Client: The problem with this site is its mixture. The target, an ArsR/SmtB family transcription factor from Paenibacillus, offers greasy side chains (Leu14, Phe18, Leu21, Leu27, Leu91, Ile95) beside loops with exposed backbone and polar residues such as Ser22, Asp23 and Thr98. A binder has to cover the grease without stranding the polar groups. Here is the target sequence: MRTLFHPKIEDIQLTMVFHALSDPTRLDMVRGMLLDPLFNCSARYPNIPKSTRSHHLRILRESGLVLVEPVGTSQSVSIRREELDSRFPGLLDTITNTINPI
The starting binder is a 73-residue minibinder that lays two helices on that surface: MSKEEIEKEIEFAAIMKALLKKLLNIYDKLYKEGKITDEFYKDISSFLKKNIEKLSFKEQAKKLKEGSEEMDK

Co-folded model of the target and the binder:
């Protein structure tokens, strides 16, 4: 809890990835990160409380989908694209191409 | 739960099911082309099929709940 956990690519579990994607907001966040290189969580979800956005990002990070890095006093969020394309070919492309109800 | 909330949950389950079915098709193709191992294909296809079935059941259960709620009005 004191440091940000990111699973090693070989330890990423499909059940954790599926759970992380099984929320409309989290699926939309992942699609947003894949489609927009300037993705900013607070700008995209101004009506979602910061604590709720942080909760969603933690689930995505712990699943292995998202890399969270400190940048000054803020955080950078991005998809672990190269690692995920290697371990789960087609996963990220399928997410990008799936219609999100949000 | 309101009718609108139930309808959104049914729609989202359908989206997730479509995602898993597309993935299953991708992995079936990669397996036939010899691009993934037997073990990876067995594990991932089993996982996908199981969760497609769960989502189908969840959709049907929510549709029954939505219908019952309408009849009560």
């Amino acid at each position: 809890m004191r440091t940000l956990f990111h699973p090693k690519i070989e330890d990423i579990q499909l059940t954790m990835v599926f759970h992380a994607l099984s929320d409309p907001t989290r699926l939309d966040m992942v699609r947003g990160m894949l489609l927009d290189p300037l993705f900013n969580c607070s700008a995209r979800y101004p009506n979602i409380p910061k604590s709720t956005r942080s909760h969603h990002l933690r689930i995505l990070r712990e699943s292995g989908l998202v890399l969270v890095e400190p940048v000054g006093t803020s955080q950078s969020v991005s998809i672990r694209r190269e690692e995920l394309d290697s371990r789960f070919p087609g996963l990220l492309d399928t997410i990008t191409n799936t219609i999100n109800p949000i | 739960m309101s009718k609108e909330e139930i309808e959104k949950e049914i729609e989202f389950a359908a989206i997730m099911k479509a995602l898993l079915k597309k993935l299953l098709n991708i992995y079936d193709k990669l397996y036939k082309e010899g691009k993934i191992t037997d073990e990876f294909y067995k594990d991932i296809s089993s996982f996908l099929k199981k969760n497609i079935e769960k989502l189908s059941f969840k959709e049907q259960a929510k549709k029954l709940k939505e219908g019952s709620e309408e009849m009560d009005k």

Consultant: Every structure and every verdict on binding I give is computed from models of the complex; none is measured. Each change is compared with the parent sequence, meaning the best design so far.

Client: The first round pairs phenylalanine 12 to proline with asparagine 51 to glutamine. Phe12 packs on the target's Ser22, Asp23, Pro24 and Leu27, and Asn51 on its Phe18. Should the pair be considered a gain-of-binding variant?

Consultant: No, it is predicted to lose binding, by a large margin, so the parent sequence stands. Pro12 keeps only Ser22 and Pro24, and Gln51 has no steady contact. Proline lacks the aromatic ring and fits poorly inside a helix, which probably matters, though the two changes can't be separated.

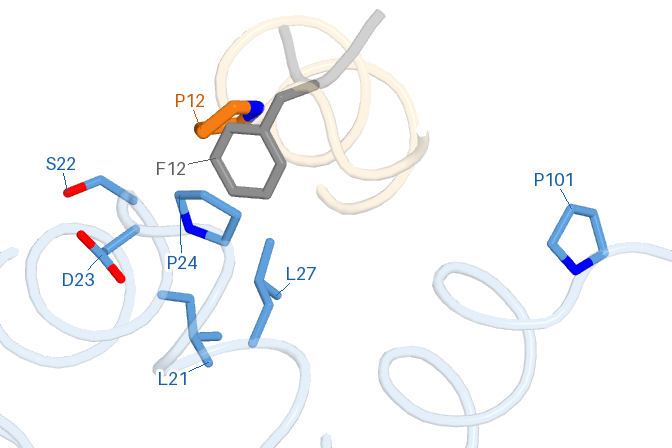
Phenylalanine 12 to proline, with the old side chain gray, the new one orange and target residues including Ser22, Asp23, Pro24 and Leu27 blue. Only one of the repeated predictions is pictured each time, with dashes for its possible hydrogen bonds; some don't hold up in repeat predictions, and the text doesn't count them.

Client: Next come lysine 22 to threonine and phenylalanine 40 to tyrosine. Lys22 packs on the target's Thr94, Phe40 on its Phe88. How does this variant fare against the parent sequence?

Consultant: About equally, by prediction, and the parent sequence is kept. Thr22 still packs on Thr94. Tyr40 gives up Phe88 but hydrogen-bonds to the backbone of the target's Arg87, so one contact may simply replace another.

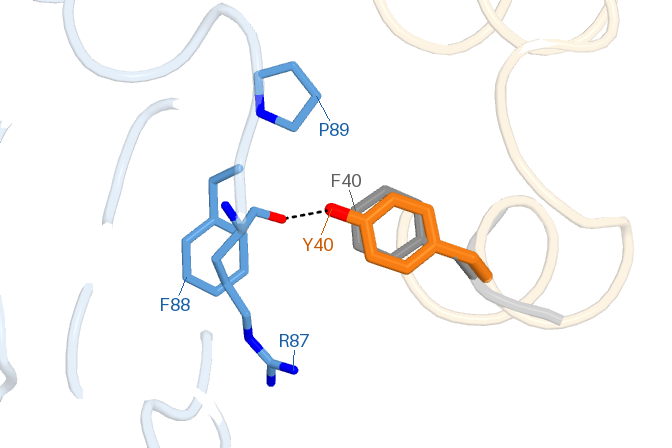
Phenylalanine 40 to tyrosine, near the target's Arg87, Phe88 and Pro89.

Client: Now leucine 55 to tryptophan, on the second helix. Leu55 only grazes the target's Phe18. Would this be considered an affinity-maturing change?

Consultant: Yes, it is predicted to mature affinity, and Trp55 joins the parent sequence. The new side chain packs on the target's Ser22, and the binder's Leu19 now also reaches Phe18, while Phe40 loses Phe88. A plausible reason is size: the large ring covers surface that leucine doesn't reach.

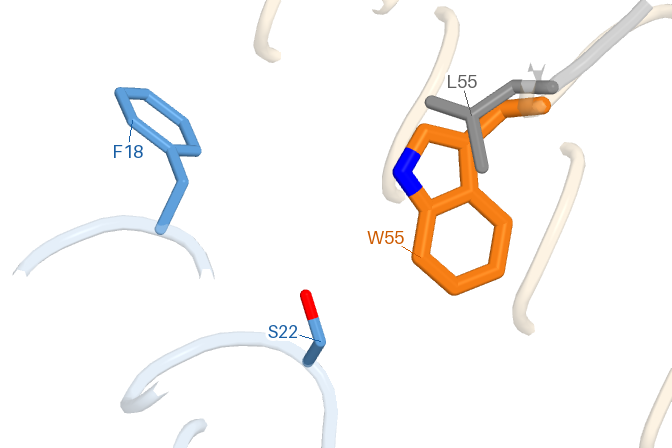
Leucine 55 to tryptophan, with the target's Phe18 and Ser22.

Client: Leucine 19 to isoleucine is next. Leu19 sits mid-interface on the first helix, against the target's Phe18, Ile95 and Thr98. Would the change help or hurt the interaction?

Consultant: Help, according to the models, and Ile19 is carried forward. It keeps Phe18 and Thr98 and swaps Ile95 for Leu27, while the binder's Lys22 gains a hydrogen bond to Thr98. Isoleucine is just as greasy as leucine but branched differently, and that shape may suit the spot better.

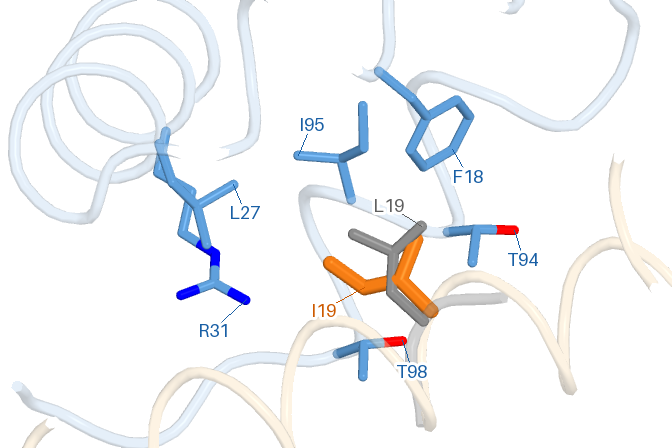
Leucine 19 to isoleucine, among target residues including Phe18, Leu27, Ile95 and Thr98.

Client: One position along, leucine 20 to alanine. Leu20 packs on the target's Phe18. For my report, what is the expected effect on binding?

Consultant: It is expected to have no real effect, so the parent sequence keeps Leu20. Ala20 still touches Phe18, and the binder's Leu48 and Asn51 now pack there too, with Leu48 also meeting the target's Leu14. Those neighbours may make up for the lost bulk.

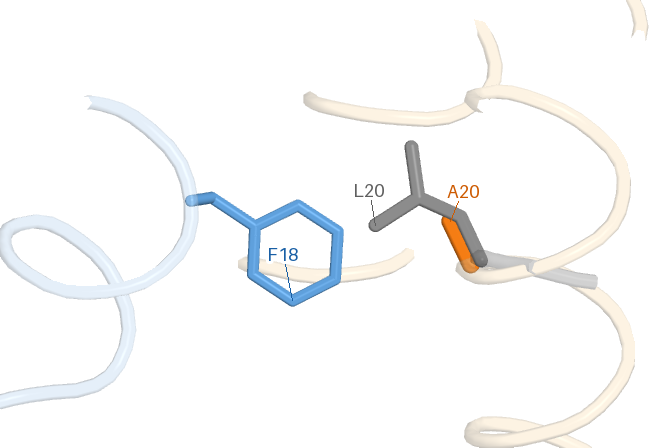
Leucine 20 to alanine, beside the target's Phe18.

Client: This round combines phenylalanine 12 to tyrosine with leucine 23 to glutamine. Phe12 still has its four partners, Ser22, Asp23, Pro24 and Leu27, and Leu23 packs on the target's Phe18 and Leu91. Does the pair count as a gain of binding?

Consultant: No, the prediction is a heavy loss of binding, and the parent sequence is unchanged. The model can't place the variant reliably, so there are no new contacts to read. Both changes add polarity where the side chains meet mostly greasy surface, a likely problem, but the share of each is unknown.

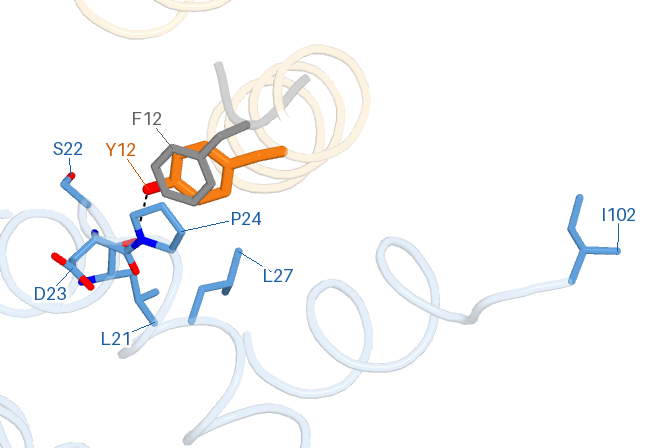
Phenylalanine 12 to tyrosine, with target residues including Ser22, Asp23, Pro24 and Leu27.

Client: Then isoleucine 19 to threonine with leucine 30 to glutamate. Ile19 packs on the target's Phe18, Leu27 and Thr98, and Leu30 on its Pro89. How does this one compare?

Consultant: It is predicted to fare far worse, and neither change is kept. Thr19 packs on and hydrogen-bonds to Thr98 but loses Phe18 and Leu27. Glu30 only grazes Pro89, and Lys22 loses its bond to Thr98. Polar and charged groups probably serve poorly in place of greasy ones here, though the pair hides which change costs more.

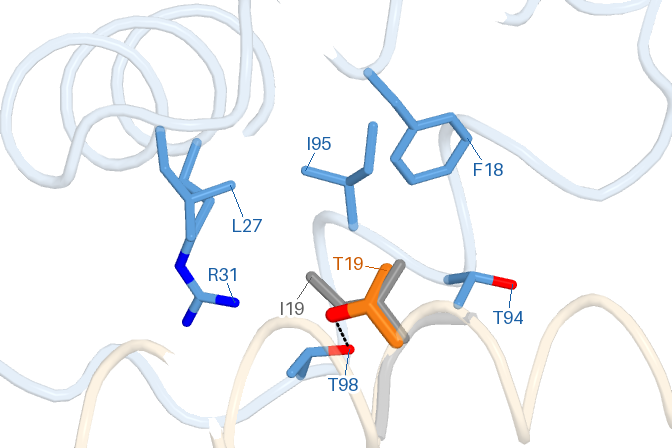
Isoleucine 19 to threonine, near target residues including Phe18, Leu27 and Thr98.

Client: Methionine 16 to alanine comes together with leucine 23 to asparagine. Met16 packs on the target's Phe18 and Leu21, Leu23 on Phe18 and Leu91. Would you call that affinity-maturing?

Consultant: No, it is predicted to erode affinity severely, and the parent sequence holds. Again the model yields no trustworthy placement. One change removes bulk and the other adds polarity, and either could weaken the greasy contact; the round can't say which does.

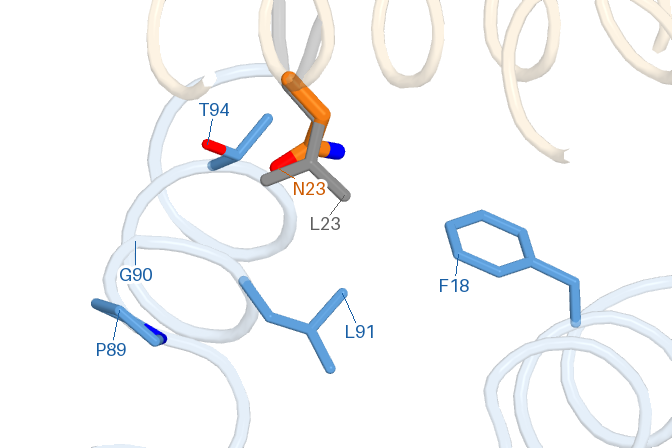
Leucine 23 to asparagine, with the variant laid onto the earlier design's pose near target residues including Phe18 and Leu91.

Client: Lysine 50 to glutamate reverses a charge on the second helix. Lys50 has no steady contact with the target. Help or hurt?

Consultant: Neither, really, as far as the prediction goes, and Lys50 stays. Glu50 touches nothing on the target either, which fits the flat result.

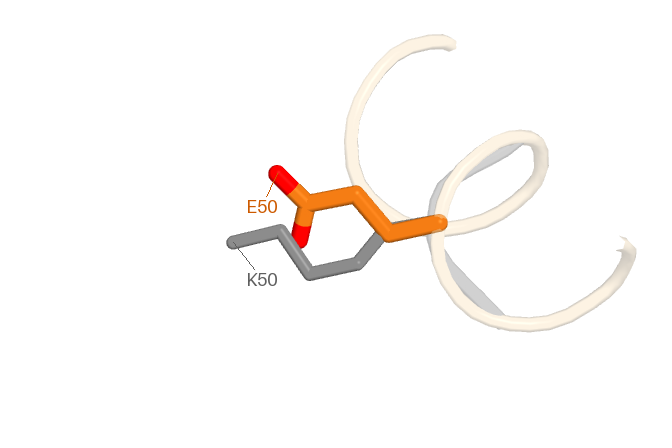
Lysine 50 to glutamate, with no target residue close enough to be drawn.

Client: Back to position 19, this time isoleucine 19 to asparagine alone. Ile19 has the same partners, Phe18, Leu27 and Thr98. What is the expected effect?

Consultant: It is expected to diminish binding greatly, so Ile19 remains. Asn19 packs on the target's Thr94 and Thr98 and hydrogen-bonds to Thr98, but leaves Phe18 and Leu27. The likely reading is that a polar side chain here doesn't repay the lost greasy contact, even with a hydrogen bond.

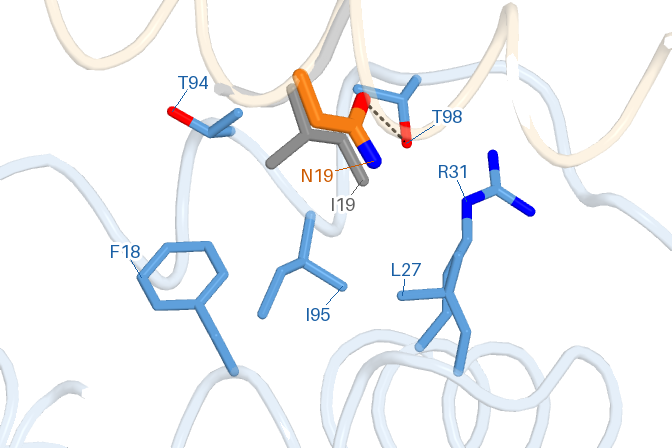
Isoleucine 19 to asparagine, with target residues including Phe18, Leu27, Thr94 and Thr98.

Client: Tyrosine 27 to phenylalanine removes a single hydroxyl. Tyr27 packs on the target's Pro89 and hydrogen-bonds to its backbone. Is it a gain-of-binding variant?

Consultant: No, it is predicted to lose binding, clearly though not drastically, and Tyr27 stays. Phe27 still packs on Pro89 and adds Phe88, but it can't make the hydrogen bond. That loss is the probable cause.

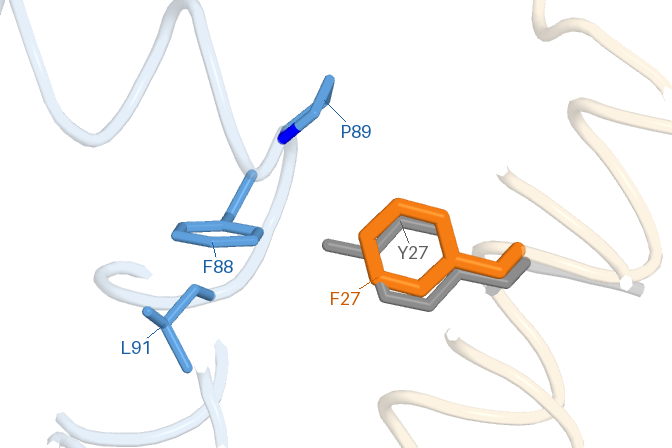
Tyrosine 27 to phenylalanine, beside the target's Phe88, Pro89 and Leu91.

Client: The same position changes again, tyrosine 27 to glutamate, along with isoleucine 44 to valine. Tyr27 has its packing and hydrogen bond at Pro89, and Ile44 packs on the target's Leu14 and Phe88. How does the pair fare?

Consultant: Far worse, by prediction, and the parent sequence stands. The whole binder shifts: Glu27 merely brushes Leu14, Val44 has no steady contact, and Ile19 loses Phe18 and Thr98. Putting a charge in place of an aromatic ring is a likely contributor, but the two changes aren't separated.

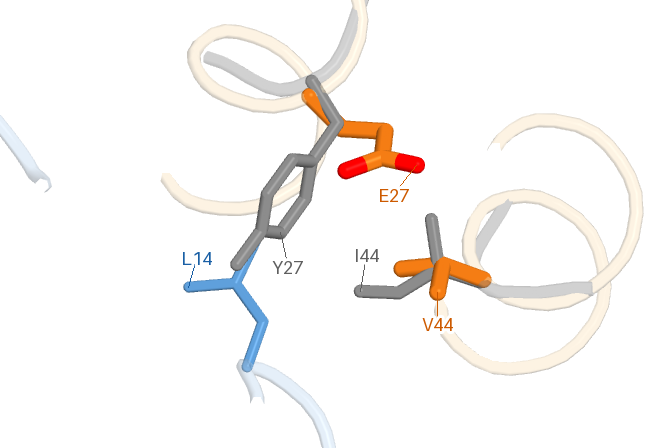
Tyrosine 27 to glutamate and isoleucine 44 to valine, with the old binder laid onto the new pose near the target's Leu14.

Client: Phenylalanine 12 to tryptophan, alone, puts a bigger ring against Ser22, Asp23, Pro24 and Leu27 of the target. Affinity-maturing?

Consultant: No, affinity is predicted to erode sharply, and Phe12 is retained. Trp12 keeps all four partners and adds Leu21, so the contacts don't explain the drop. Its larger size may be a poor fit.

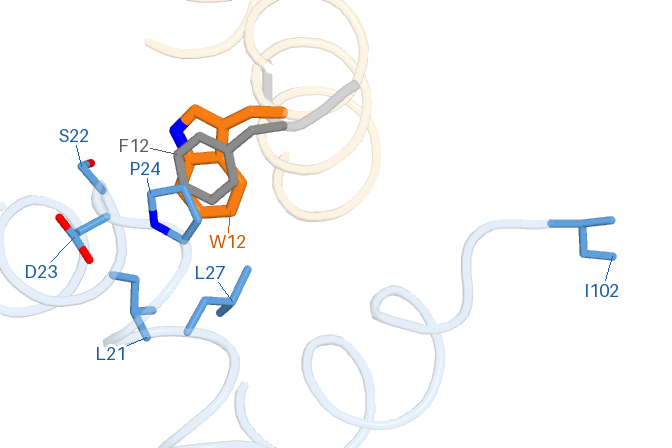
Phenylalanine 12 to tryptophan, with target residues including Leu21, Ser22, Asp23, Pro24 and Leu27.

Client: Lysine 21 to glutamate is paired with isoleucine 44 to serine. Lys21 has no steady contact, while Ile44 packs on the target's Leu14 and Phe88. Would the pair help or hurt?

Consultant: Help, the models say, and both changes enter the parent sequence. Yet Glu21 still touches nothing steadily, and Ser44 just skims Leu14. The contacts don't account for the gain, and neither change can claim it alone.

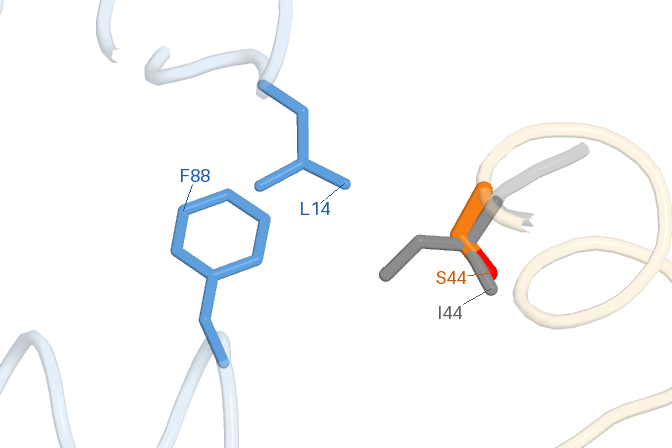
Isoleucine 44 to serine, with the target's Leu14 and Phe88.

Client: Isoleucine 15 to leucine now. Ile15 makes only marginal contact with the target's Leu27, Arg31, Thr98 and Asn100. What should my report say?

Consultant: That no effect on binding is expected, and Ile15 stays. Leu15 packs more firmly on Leu27, Thr98 and Asn100, and the binder's Glu11 gains a backbone hydrogen bond to Asn100. Lys22, however, loses Thr94 and its hydrogen bond to Thr98. Gains and losses may cancel.

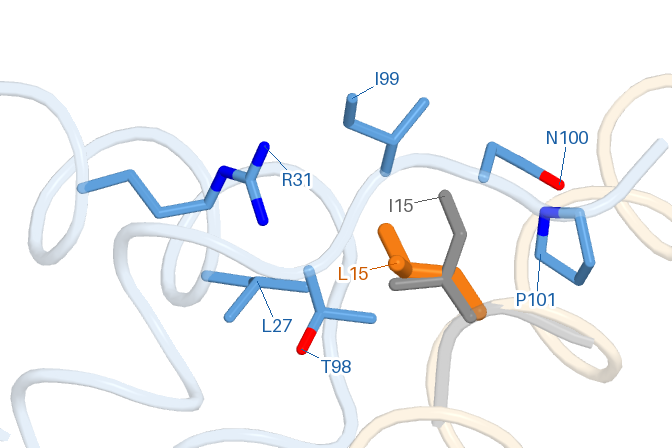
Isoleucine 15 to leucine, near target residues including Leu27, Thr98 and Asn100.

Client: Glutamate 11 to arginine flips a charge near the start of the first helix. Glu11 has no steady contact in the current parent sequence. Does it gain binding?

Consultant: No, binding is predicted to be neutral, and Glu11 is kept. Arg11 finds no steady partner either, so little change is unsurprising.

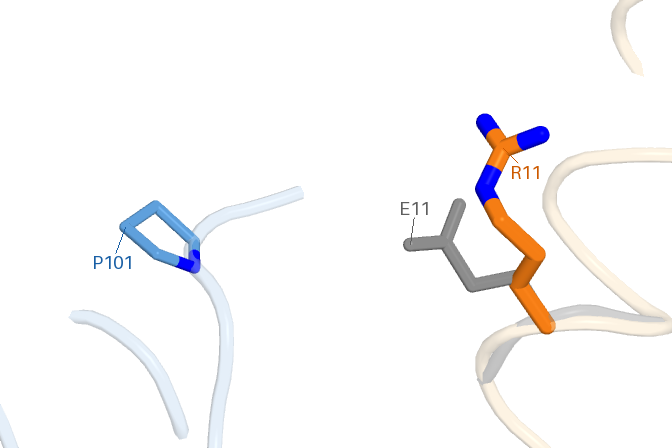
Glutamate 11 to arginine, with the target's Pro101.

Client: Leucine 23 to phenylalanine keeps the position greasy but enlarges it. Leu23 packs on the target's Phe18 and Leu91. How does it compare?

Consultant: Much worse, by prediction, so Leu23 stays. Phe23 holds both partners and adds Leu14 and Gly90, while Lys22 loses its hydrogen bond to Thr98. The extra bulk may crowd the site, though the contacts alone don't prove it.

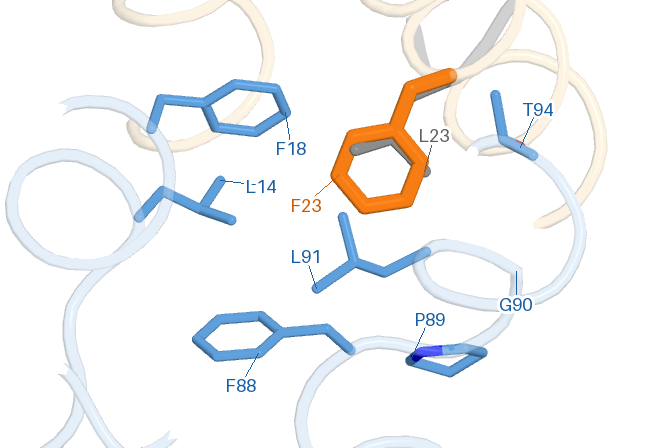
Leucine 23 to phenylalanine, among target residues including Leu14, Phe18, Gly90 and Leu91.

Client: Serine 68 to isoleucine lies near the end of the chain, where Ser68 has no steady contact. Is it affinity-maturing?

Consultant: No, affinity is predicted to stay flat, and Ser68 remains. Ile68 doesn't reach the target either, so its added grease has nothing there to cover.

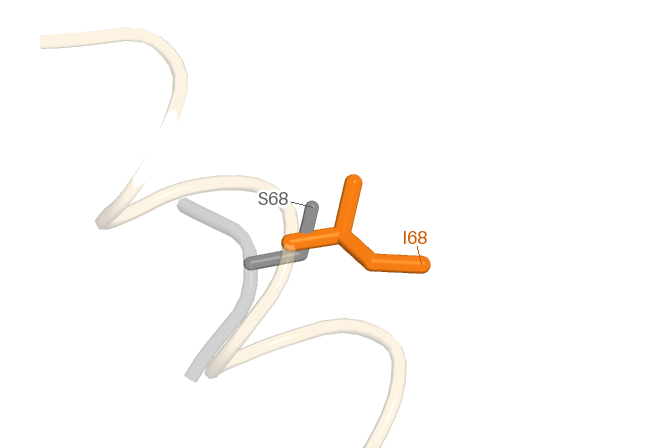
Serine 68 to isoleucine, with no target residue close enough to be drawn.

Client: Which design is best overall, then?

Consultant: The parent sequence as it now stands, with Ile19, Glu21, Ser44 and Trp55. It is predicted to be far better than the start, although Trp55's contact with Ser22 is not among the steady ones in the final model. The sequence is: MSKEEIEKEIEFAAIMKAILEKLLNIYDKLYKEGKITDEFYKDSSSFLKKNIEKWSFKEQAKKLKEGSEEMDK

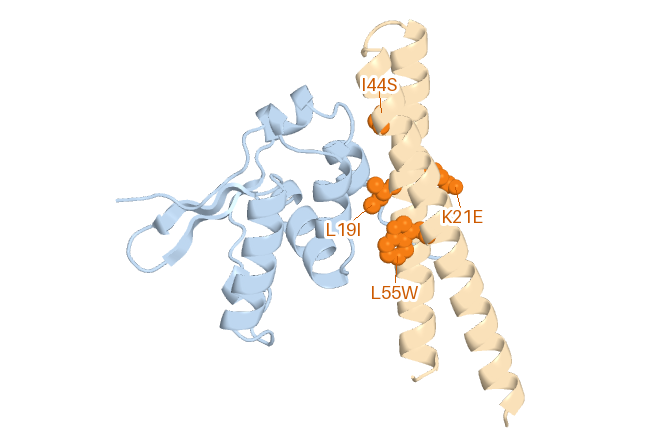
The whole final complex, target pale blue and binder pale orange, with the side chains that differ from the start as orange spheres.

Client: So what does this target want from a binder?

Consultant: The predictions favor a greasy first helix with well-judged sizes. Position 12 wants phenylalanine, against Ser22, Asp23, Pro24 and Leu27: tryptophan alone fares far worse, and proline and tyrosine fail in company. Position 19 wants a greasy side chain, isoleucine over leucine, facing Phe18, Leu27 and Thr98; asparagine alone is costly. Position 23 wants leucine, since phenylalanine is too much and the polar versions fail, though only in pairs. Position 27 wants tyrosine, for both its packing and its hydrogen bond at Pro89.

Met16 and Leu30 look worth keeping, but they are tested only alongside other changes. Position 20 tolerates alanine. On the second helix, tryptophan at 55 is favored, and serine at 44 is acceptable together with glutamate at 21, for reasons the contacts leave open. Avoid polar or charged replacements in the greasy center and oversized rings at 12 and 23, and expect little from changes at 11, 50 or 68, which don't reach the target.